Design review of a minibinder against a TauD/TfdA-like protein

An aspartate accompanied by two histidines marked the site on this target, a TauD/TfdA-like domain-containing protein from Gammaproteobacteria. Leucine-bearing strands and loops rich in charged residues made up much of the surrounding surface.

Target sequence: MDHSYDGLHAAIRNHGYVSLNARPSMSVSQTMQELALYMGGSVVAGRNRKVLETLKTLRADEAPLSSLSRFSGAGAQPWHVDGSHLPIPPRYLILGCHSINGGGAPPTQLLKVKDAGFSLLASRRETFTVKNGRSSFYSTIANTDRTWIRFDPACMTAHTEEGRTIFEELESHSLQPSLNLEWTAGVILIVDNWTVLHRRGNASGIGHRTLLRISLKDWI

Starting binder sequence: MITDEDVLAIGRKNFFDDSEDDELKVSGIIFTREDVARLREYVADMTYEEAEDELIEFFEGRRW

A model of the two together, with the target as the first chain:
Amino acid sequence: MDHSYDGLHAAIRNHGYVSLNARPSMSVSQTMQELALYMGGSVVAGRNRKVLETLKTLRADEAPLSSLSRFSGAGAQPWHVDGSHLPIPPRYLILGCHSINGGGAPPTQLLKVKDAGFSLLASRRETFTVKNGRSSFYSTIANTDRTWIRFDPACMTAHTEEGRTIFEELESHSLQPSLNLEWTAGVILIVDNWTVLHRRGNASGIGHRTLLRISLKDWI
Amino acid sequence: MITDEDVLAIGRKNFFDDSEDDELKVSGIIFTREDVARLREYVADMTYEEAEDELIEFFEGRRW
């Protein structure tokens, strides 16, 4: 194996994310699998029971327009952490752009938790209901022992005014993302899912892209 | 995050049969009766497994 990944762990731990290109001699998926092995191979199967997941974008003209325009504007989605419904979210996510067609495809936006502007005290104190299929459990957003958060409006319900305020702060239009990644084929993004929120940003055109994802429990 | 219940709610033929609700909320997105009908047309010629995989790929893709 090539040692070109030296310093990758430190970069991700220090900055929360890193992007790179697939190797010229490999596909995006082959590079992503090589990275997953380099990072210790603690892979997590997704909802479709696949370790290597395919993520597709509905174009703006294909999506139910009323749903998107009510909550997210022109395609933007709420900030979240993948796996917030699990007892512990996966720590590392590897995303790769398999293909892109057309112009103005949706970007991916990242927001470091330290820059999100919500109350750390409230995030450790306020209890939310977390749904996981037919079951649910109570949890706070932050867990200081592991220095990770869970946050996902799709599966978490606030019960207090302070809890709802955290949701409102993260929906604020004044927040600037830490990174706005315009995808091109062959780009790979690695994210520390314990310290970085993500979302799909607004599409500026009708282009679309197919992303691949591998989720890792931790780095071994 | 999309749950198994979310996928089943979209894929069921009788989505609104037992409900007076005009909307379904999935992954923070509200679907009307019209939205559900359009999604069913989109998957109409697929097997159940193909439709499930297709819907999961799009719902998960909307989050990135």
């Amino acid at each position: 194996m090539d040692h070109s990944y030296d310093g990758l762990h430190a970069a991700i731990r220090n900055h929360g994310y890193v992007s790179l290109n697939a190797r010229p001699s490999m596909s995006v998926s082959q590079t992503m699998q090589e990275l997953a092995l380099y990072m210790g191979g603690s892979v997590v199967a997704g909802r479709n029971r696949k370790v290597l997941e395919t993520l597709k974008t509905l174009r703006a003209d294909e999506a139910p327009l009323s749903s998107l325009s009510r909550f997210s504007g022109a395609g933007a989605q709420p900030w979240h952490v993948d796996g917030s419904h699990l007892p512990i979210p996966p720590r590392y996510l590897i995303l790769g752009c398999h293909s892109i067609n057309g112009g103005g495809a949706p970007p991916t936006q990242l927001l470091k938790v330290k820059d999100a502007g919500f109350s750390l005290l409230a995030s450790r104190r306020e209890t939310f209901t977390v749904k996981n299929g037919r079951s649910s459990f109570y949890s706070t957003i932050a867990n200081t022992d592991r220095t990770w958060i869970r946050f996902d409006p799709a599966c978490m319900t606030a019960h207090t005014e302070e809890g709802r305020t955290i949701f409102e702060e993260l929906e604020s239009h004044s927040l600037q993302p830490s990174l706005n990644l315009e995808w091109t084929a062959g780009v790979i993004l690695i994210v520390d899912n314990w310290t970085v929120l993500h979302r799909r940003g607004n599409a500026s055109g009708i282009g679309h892209r197919t992303l691949l994802r591998i989720s890792l429990k931790d780095w071994i | 995050m999309i749950t198994d219940e979310d996928v089943l709610a979209i894929g069921r033929k009788n989505f609104f049969d037992d409900s007076e609700d005009d909307e379904l909320k999935v992954s923070g997105i509200i679907f009307t009766r019209e939205d559900v009908a359009r999604l069913r047309e989109y998957v109409a010629d697929m097997t159940y497994e193909e439709a499930e995989d297709e819907l999961i790929e799009f719902f998960e893709g909307r989050r990135w």

The structures and all effects on binding came from a prediction model, so they are presumably fair estimates, but nothing was measured.

The 64-residue binder initially met the target mainly through its third helix and its terminal Trp64, which lay against that aspartate, the target's Asp82. Each mutant was made from, and compared with, the best design up to that point, called the template.

Arg62→Leu changed a residue near the end of the binder's third helix that had sat close to the target's Arg200. The mutant outperformed the starting design in silico by a wide margin and became the template. Leu62 packed against the target's Phe71, while the binder's Asp35 reached target Leu68 and its Asp53 paired with target Lys50. The gain probably came from replacing a repulsion between positive charges with a modest hydrophobic contact.

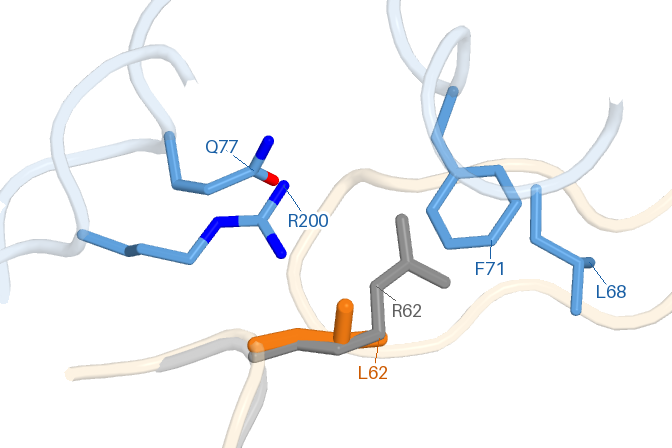
Arg62→Leu, with the old side chain in gray, the new one in orange, and target residues Leu68, Phe71, Gln77 and Arg200 in blue. Each close-up shows one of several predicted models, with close polar atoms joined by dashes; the text counts only contacts that most of the models share.

Glu60→Met, in the same helix, replaced a glutamate that formed salt bridges with the target's Arg47 and Arg213, rested on its Leu55 and lay near its Glu53. This mutant underperformed in silico. Methionine only grazed target Leu55 and Arg213, and the bridge from binder Asp53 to target Lys50 disappeared. Pairing with the arginines was apparently worth more than relief from the nearby negative charge.

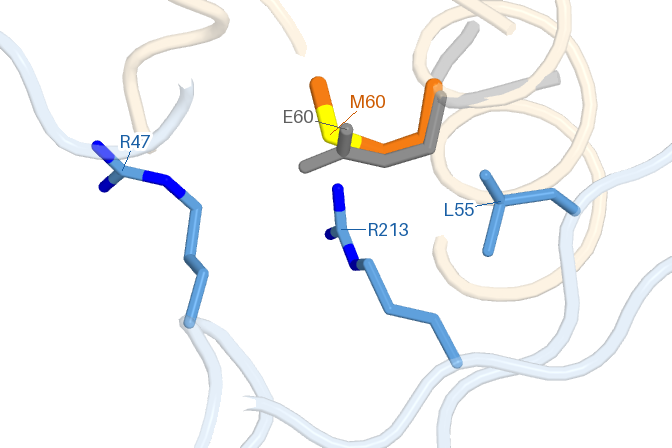
Glu60→Met beside the target's Arg47, Leu55 and Arg213.

Ser27→Tyr altered a binder loop residue that had made only faint contact with the target's Pro78 and Ala154. In silico it far outperformed the template, and it was carried forward with Leu62. The tyrosine lay against target Ala154 and hydrogen-bonded to target Arg47, and the binder's adjoining strand, Ile29 to Phe31, gained contacts with target Ser66 and Pro64. Although binder Phe31 left target Phe71 and binder Asp35 left target Leu68, the longer side chain seemed to more than compensate by spanning a gap that serine could not.

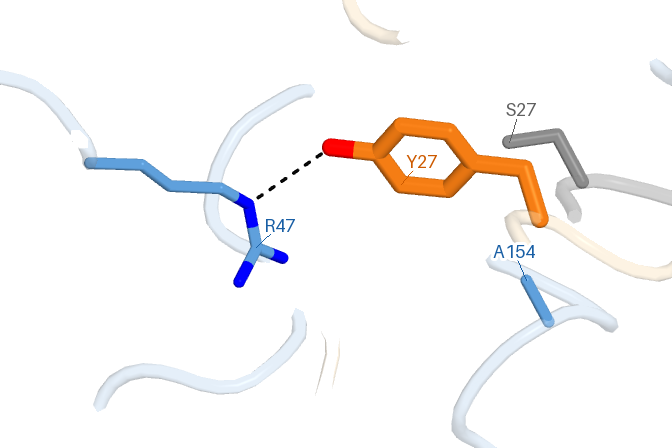
Ser27→Tyr with the target's Arg47 and Ala154.

Tyr42→Phe removed the hydroxyl from a ring in the binder's second helix that leaned on the target's Leu58. The computed outcome was about the same, and the template kept its tyrosine. Phenylalanine made the same contact, suggesting that the ring did the work there.

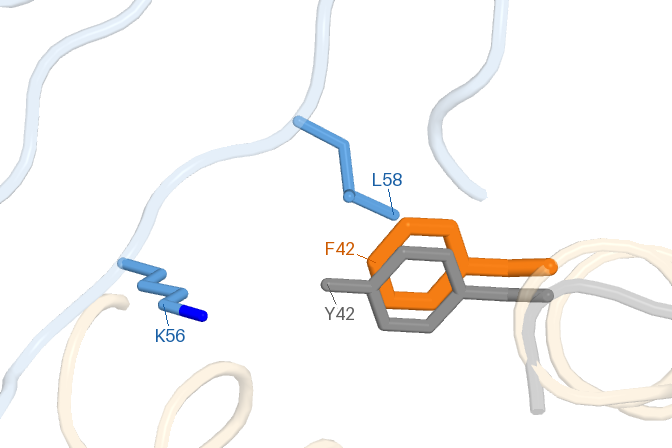
Tyr42→Phe near target residues Lys56 and Leu58.

Glu57→Gln neutralized a third-helix residue that packed against the target's Thr54 and Lys56, holding the lysine by both a salt bridge and a hydrogen bond between backbones. The mutant matched the template in silico and was not adopted. Glutamine preserved the packing and backbone bond and hydrogen-bonded to the lysine, so the charge appeared dispensable. The binder's strand gave up its recently gained contacts with target Ser66 and Pro64 as others formed nearby.

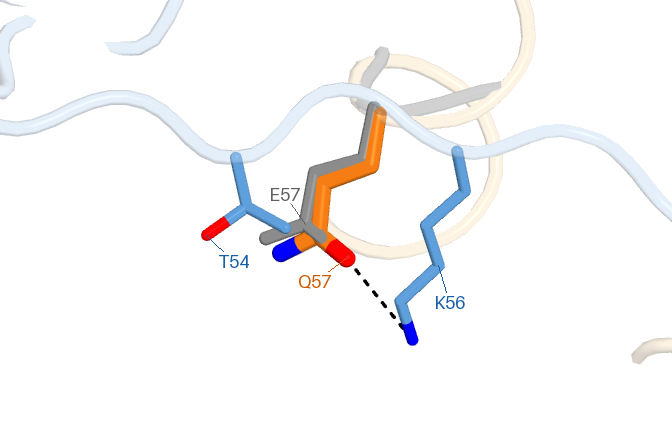
Glu57→Gln alongside the target's Thr54 and Lys56.

Arg63→Ala shortened the binder's penultimate residue, which had packed against and hydrogen-bonded to the target's His80 and formed a salt bridge with its Asp152. The result underperformed the template in silico. Alanine retained packing and a backbone hydrogen bond with the histidine, but the side-chain hydrogen bond and salt bridge were gone, which likely explained the decline.

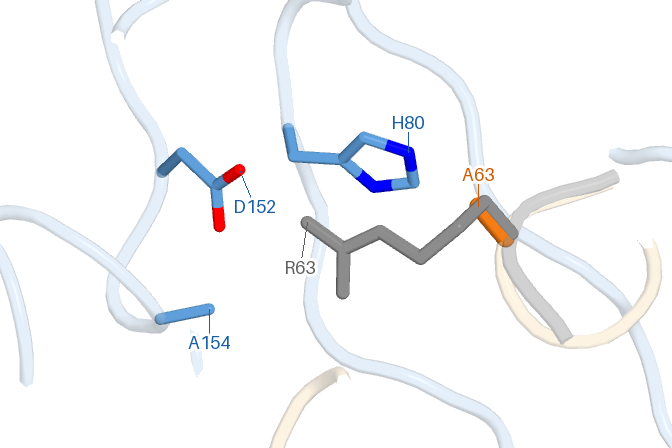
Arg63→Ala with target residues His80, Asp152 and Ala154.

Trp64→Arg exchanged the binder's terminal ring, which had nestled among the target's Leu55, Leu93, Leu95, Thr108 and Val191 and hydrogen-bonded to its Asp82 and His198. This mutant underperformed severely in silico. Arginine kept the backbone bonds to target Thr108 and Arg209 and formed a salt bridge with Asp82, but it packed only against Leu55 and brought its charge near the target's Arg213. An ion pair evidently could not make up for leaving a largely hydrophobic pocket poorly filled.

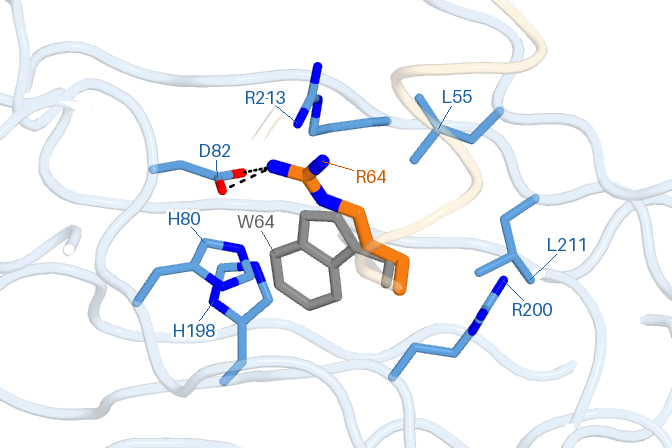
Trp64→Arg among the target's Leu55, His80, Asp82, His198, Arg200, Leu211 and Arg213.

Leu62→Trp enlarged the binder's leucine, which in this template rested against the target's Ser67. In silico, the mutant underperformed by a large margin. Tryptophan touched target Phe71, Ser72 and Arg200, and other third-helix residues gained contacts, while the binder's strand lost its hold on target Ser66 and Pro64. The ring may have been too bulky to let the binder sit as before, though the same strand contacts had been lost without penalty in Glu57→Gln.

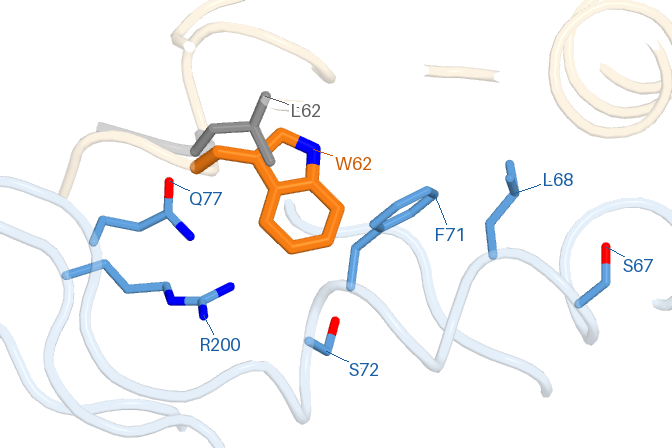
Leu62→Trp with target residues Ser67, Leu68, Phe71, Ser72, Gln77 and Arg200.

Arg63→Tyr put an aromatic ring in place of the binder arginine that linked the target's His80 and Asp152. The template outperformed this mutant in silico. Tyrosine packed against target Gln77, Pro78, His80 and Asp152 and hydrogen-bonded to the aspartate. Broader packing and a neutral hydrogen bond seemed a poor trade for the salt bridge and the side-chain bond to the histidine.

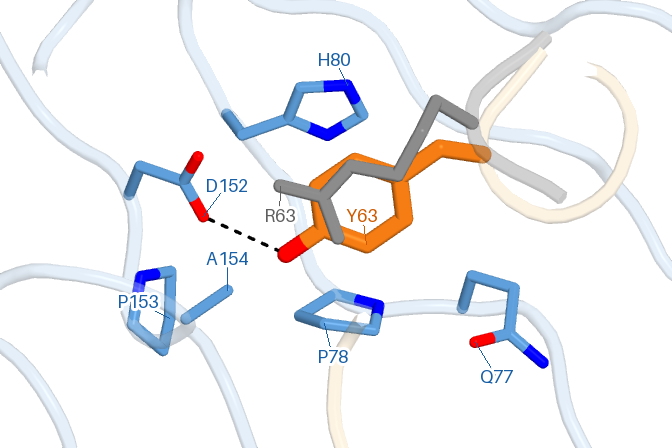
Arg63→Tyr beside the target's Gln77, Pro78, His80, Asp152, Pro153 and Ala154.

Glu54→Ala trimmed a glutamate in the binder's third helix that formed a salt bridge with the target's Lys56. Performance in silico was essentially unchanged, and the template stood. Alanine had no stable contact with the target. The bridge may have mattered little because the binder's Glu57 paired with the same lysine.

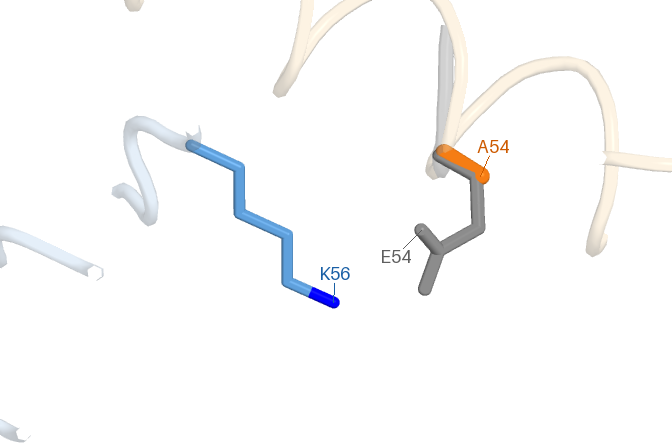
Glu54→Ala and the target's Lys56.

Gly61→Ser added a side chain to a third-helix residue whose backbone hydrogen-bonded to the target's Arg200. The mutant came out level with the template in silico and was set aside. Serine kept that bond and touched target Leu55, Lys56 and Thr57, but the binder's Glu57 lost its packing and salt bridge with the lysine. The gains and losses may have cancelled.

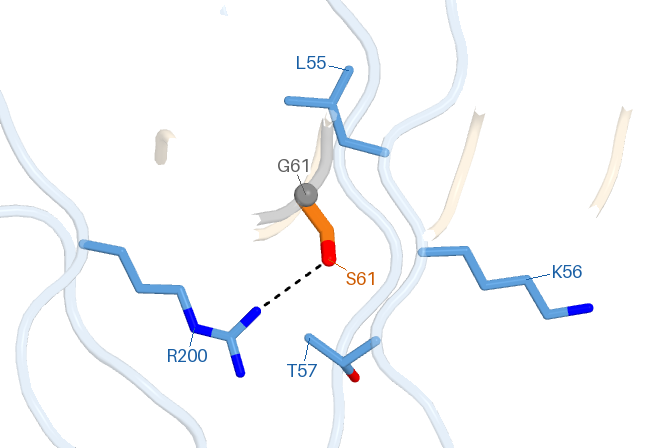
Gly61→Ser near target residues Leu55, Lys56, Thr57 and Arg200.

Phe15→Ile replaced a ring in the binder's first helix that lay against the target's Arg47. It underperformed in silico. Isoleucine scarcely reached the arginine, and the binder's Phe16 made contact with it instead. A flat aromatic face probably suited the arginine better than a shorter, branched side chain did.

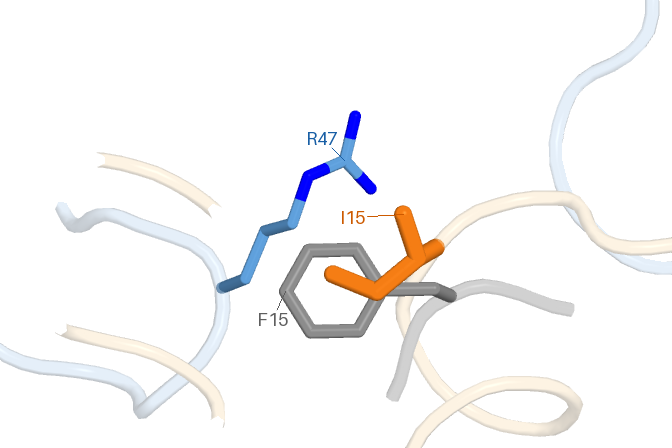
Phe15→Ile next to the target's Arg47.

Gly61→Ile placed a bulky hydrophobic residue where the binder's glycine had offered only its backbone bond to the target's Arg200. It neither outperformed nor underperformed the template in silico, so glycine stayed. Isoleucine lost that bond but packed against target Leu55, Lys56 and Arg209. Taken with the serine mutant, this suggested that the position had room for a side chain but gained nothing overall from either one.

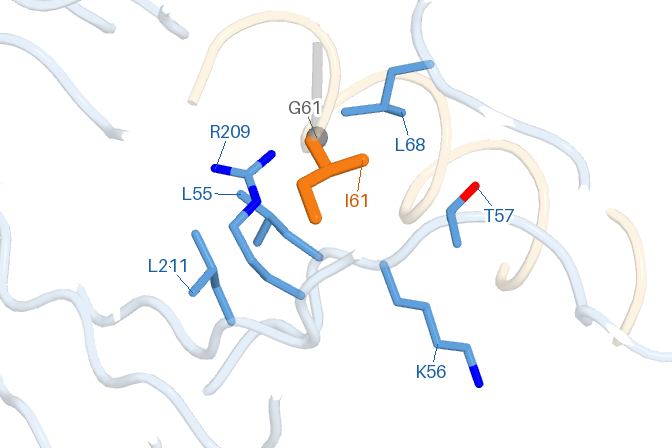
Gly61→Ile among the target's Leu55, Lys56, Thr57, Leu68, Arg209 and Leu211.

Arg63→Val substituted a short, branched residue for the binder's link to target His80 and Asp152. The mutant underperformed heavily in silico. Valine still touched the histidine but had neither hydrogen bonds to it nor the salt bridge, and its backbone bonded to that of target Arg200 instead. Branching close to the backbone may have distorted the end of the helix, which would explain why valine cost more than alanine or tyrosine, both of which kept the backbone bond to the histidine.

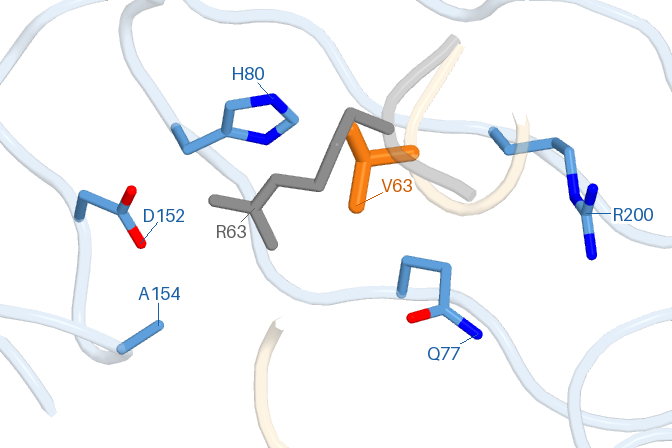
Arg63→Val with target residues Gln77, His80, Asp152, Ala154 and Arg200.

Glu60→Lys reversed the charge of the binder residue that bridged the target's Arg47 and Arg213. The template far outperformed it in silico. Lysine paired with target Glu53 but sat close to Arg213, and the binder's Asn14, Phe15 and Phe16 lost their contacts with the target's Arg47 or Gly133. With a neutral residue unfavorable and a positive one more so, the position appeared to call for a negative charge.

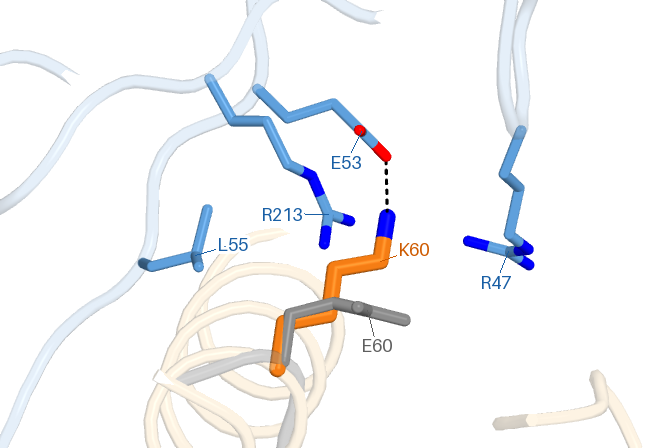
Glu60→Lys beside the target's Arg47, Glu53, Leu55 and Arg213.

The best design overall was Ser27→Tyr + Arg62→Leu, which greatly outperformed the starting binder in silico and had a confidently predicted interface.

Final binder sequence: MITDEDVLAIGRKNFFDDSEDDELKVYGIIFTREDVARLREYVADMTYEEAEDELIEFFEGLRW

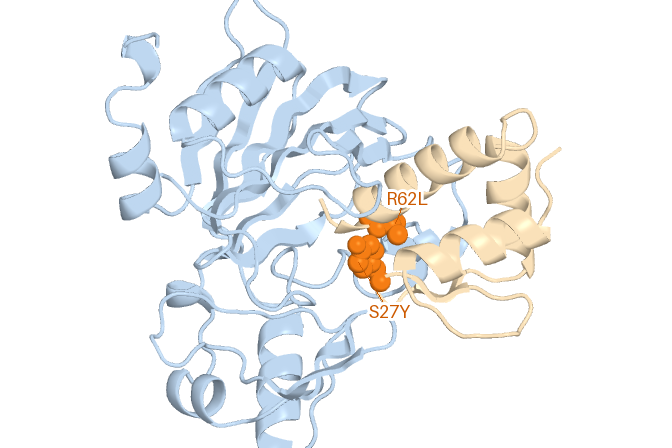
The whole final complex, with the target in pale blue, the binder in pale orange, and the changed binder side chains, Tyr27 and Leu62, as orange spheres.

The predictions favored a binder anchored by its C-terminal residues. These were a tryptophan at 64 to fill the hydrophobic pocket beside target Asp82 and His198, an arginine at 63 to engage target His80 and Asp152, a medium-sized hydrophobic residue such as leucine at 62, and a glutamate at 60 between target Arg47 and Arg213. They also favored aromatic support around target Arg47, supplied by the binder's Phe15 and Tyr27.

The binder's hydroxyl at 42 and its charges at 54 and 57 could each be removed singly with little predicted effect on binding, and position 61 accepted serine or isoleucine. The predictions disfavored positive charge at binder positions 60, 62 and 64, all close to target arginines, as well as loss of the acid at 60, loss of the ring at 15, a very large ring at 62, and every replacement tried at 63, valine most of all.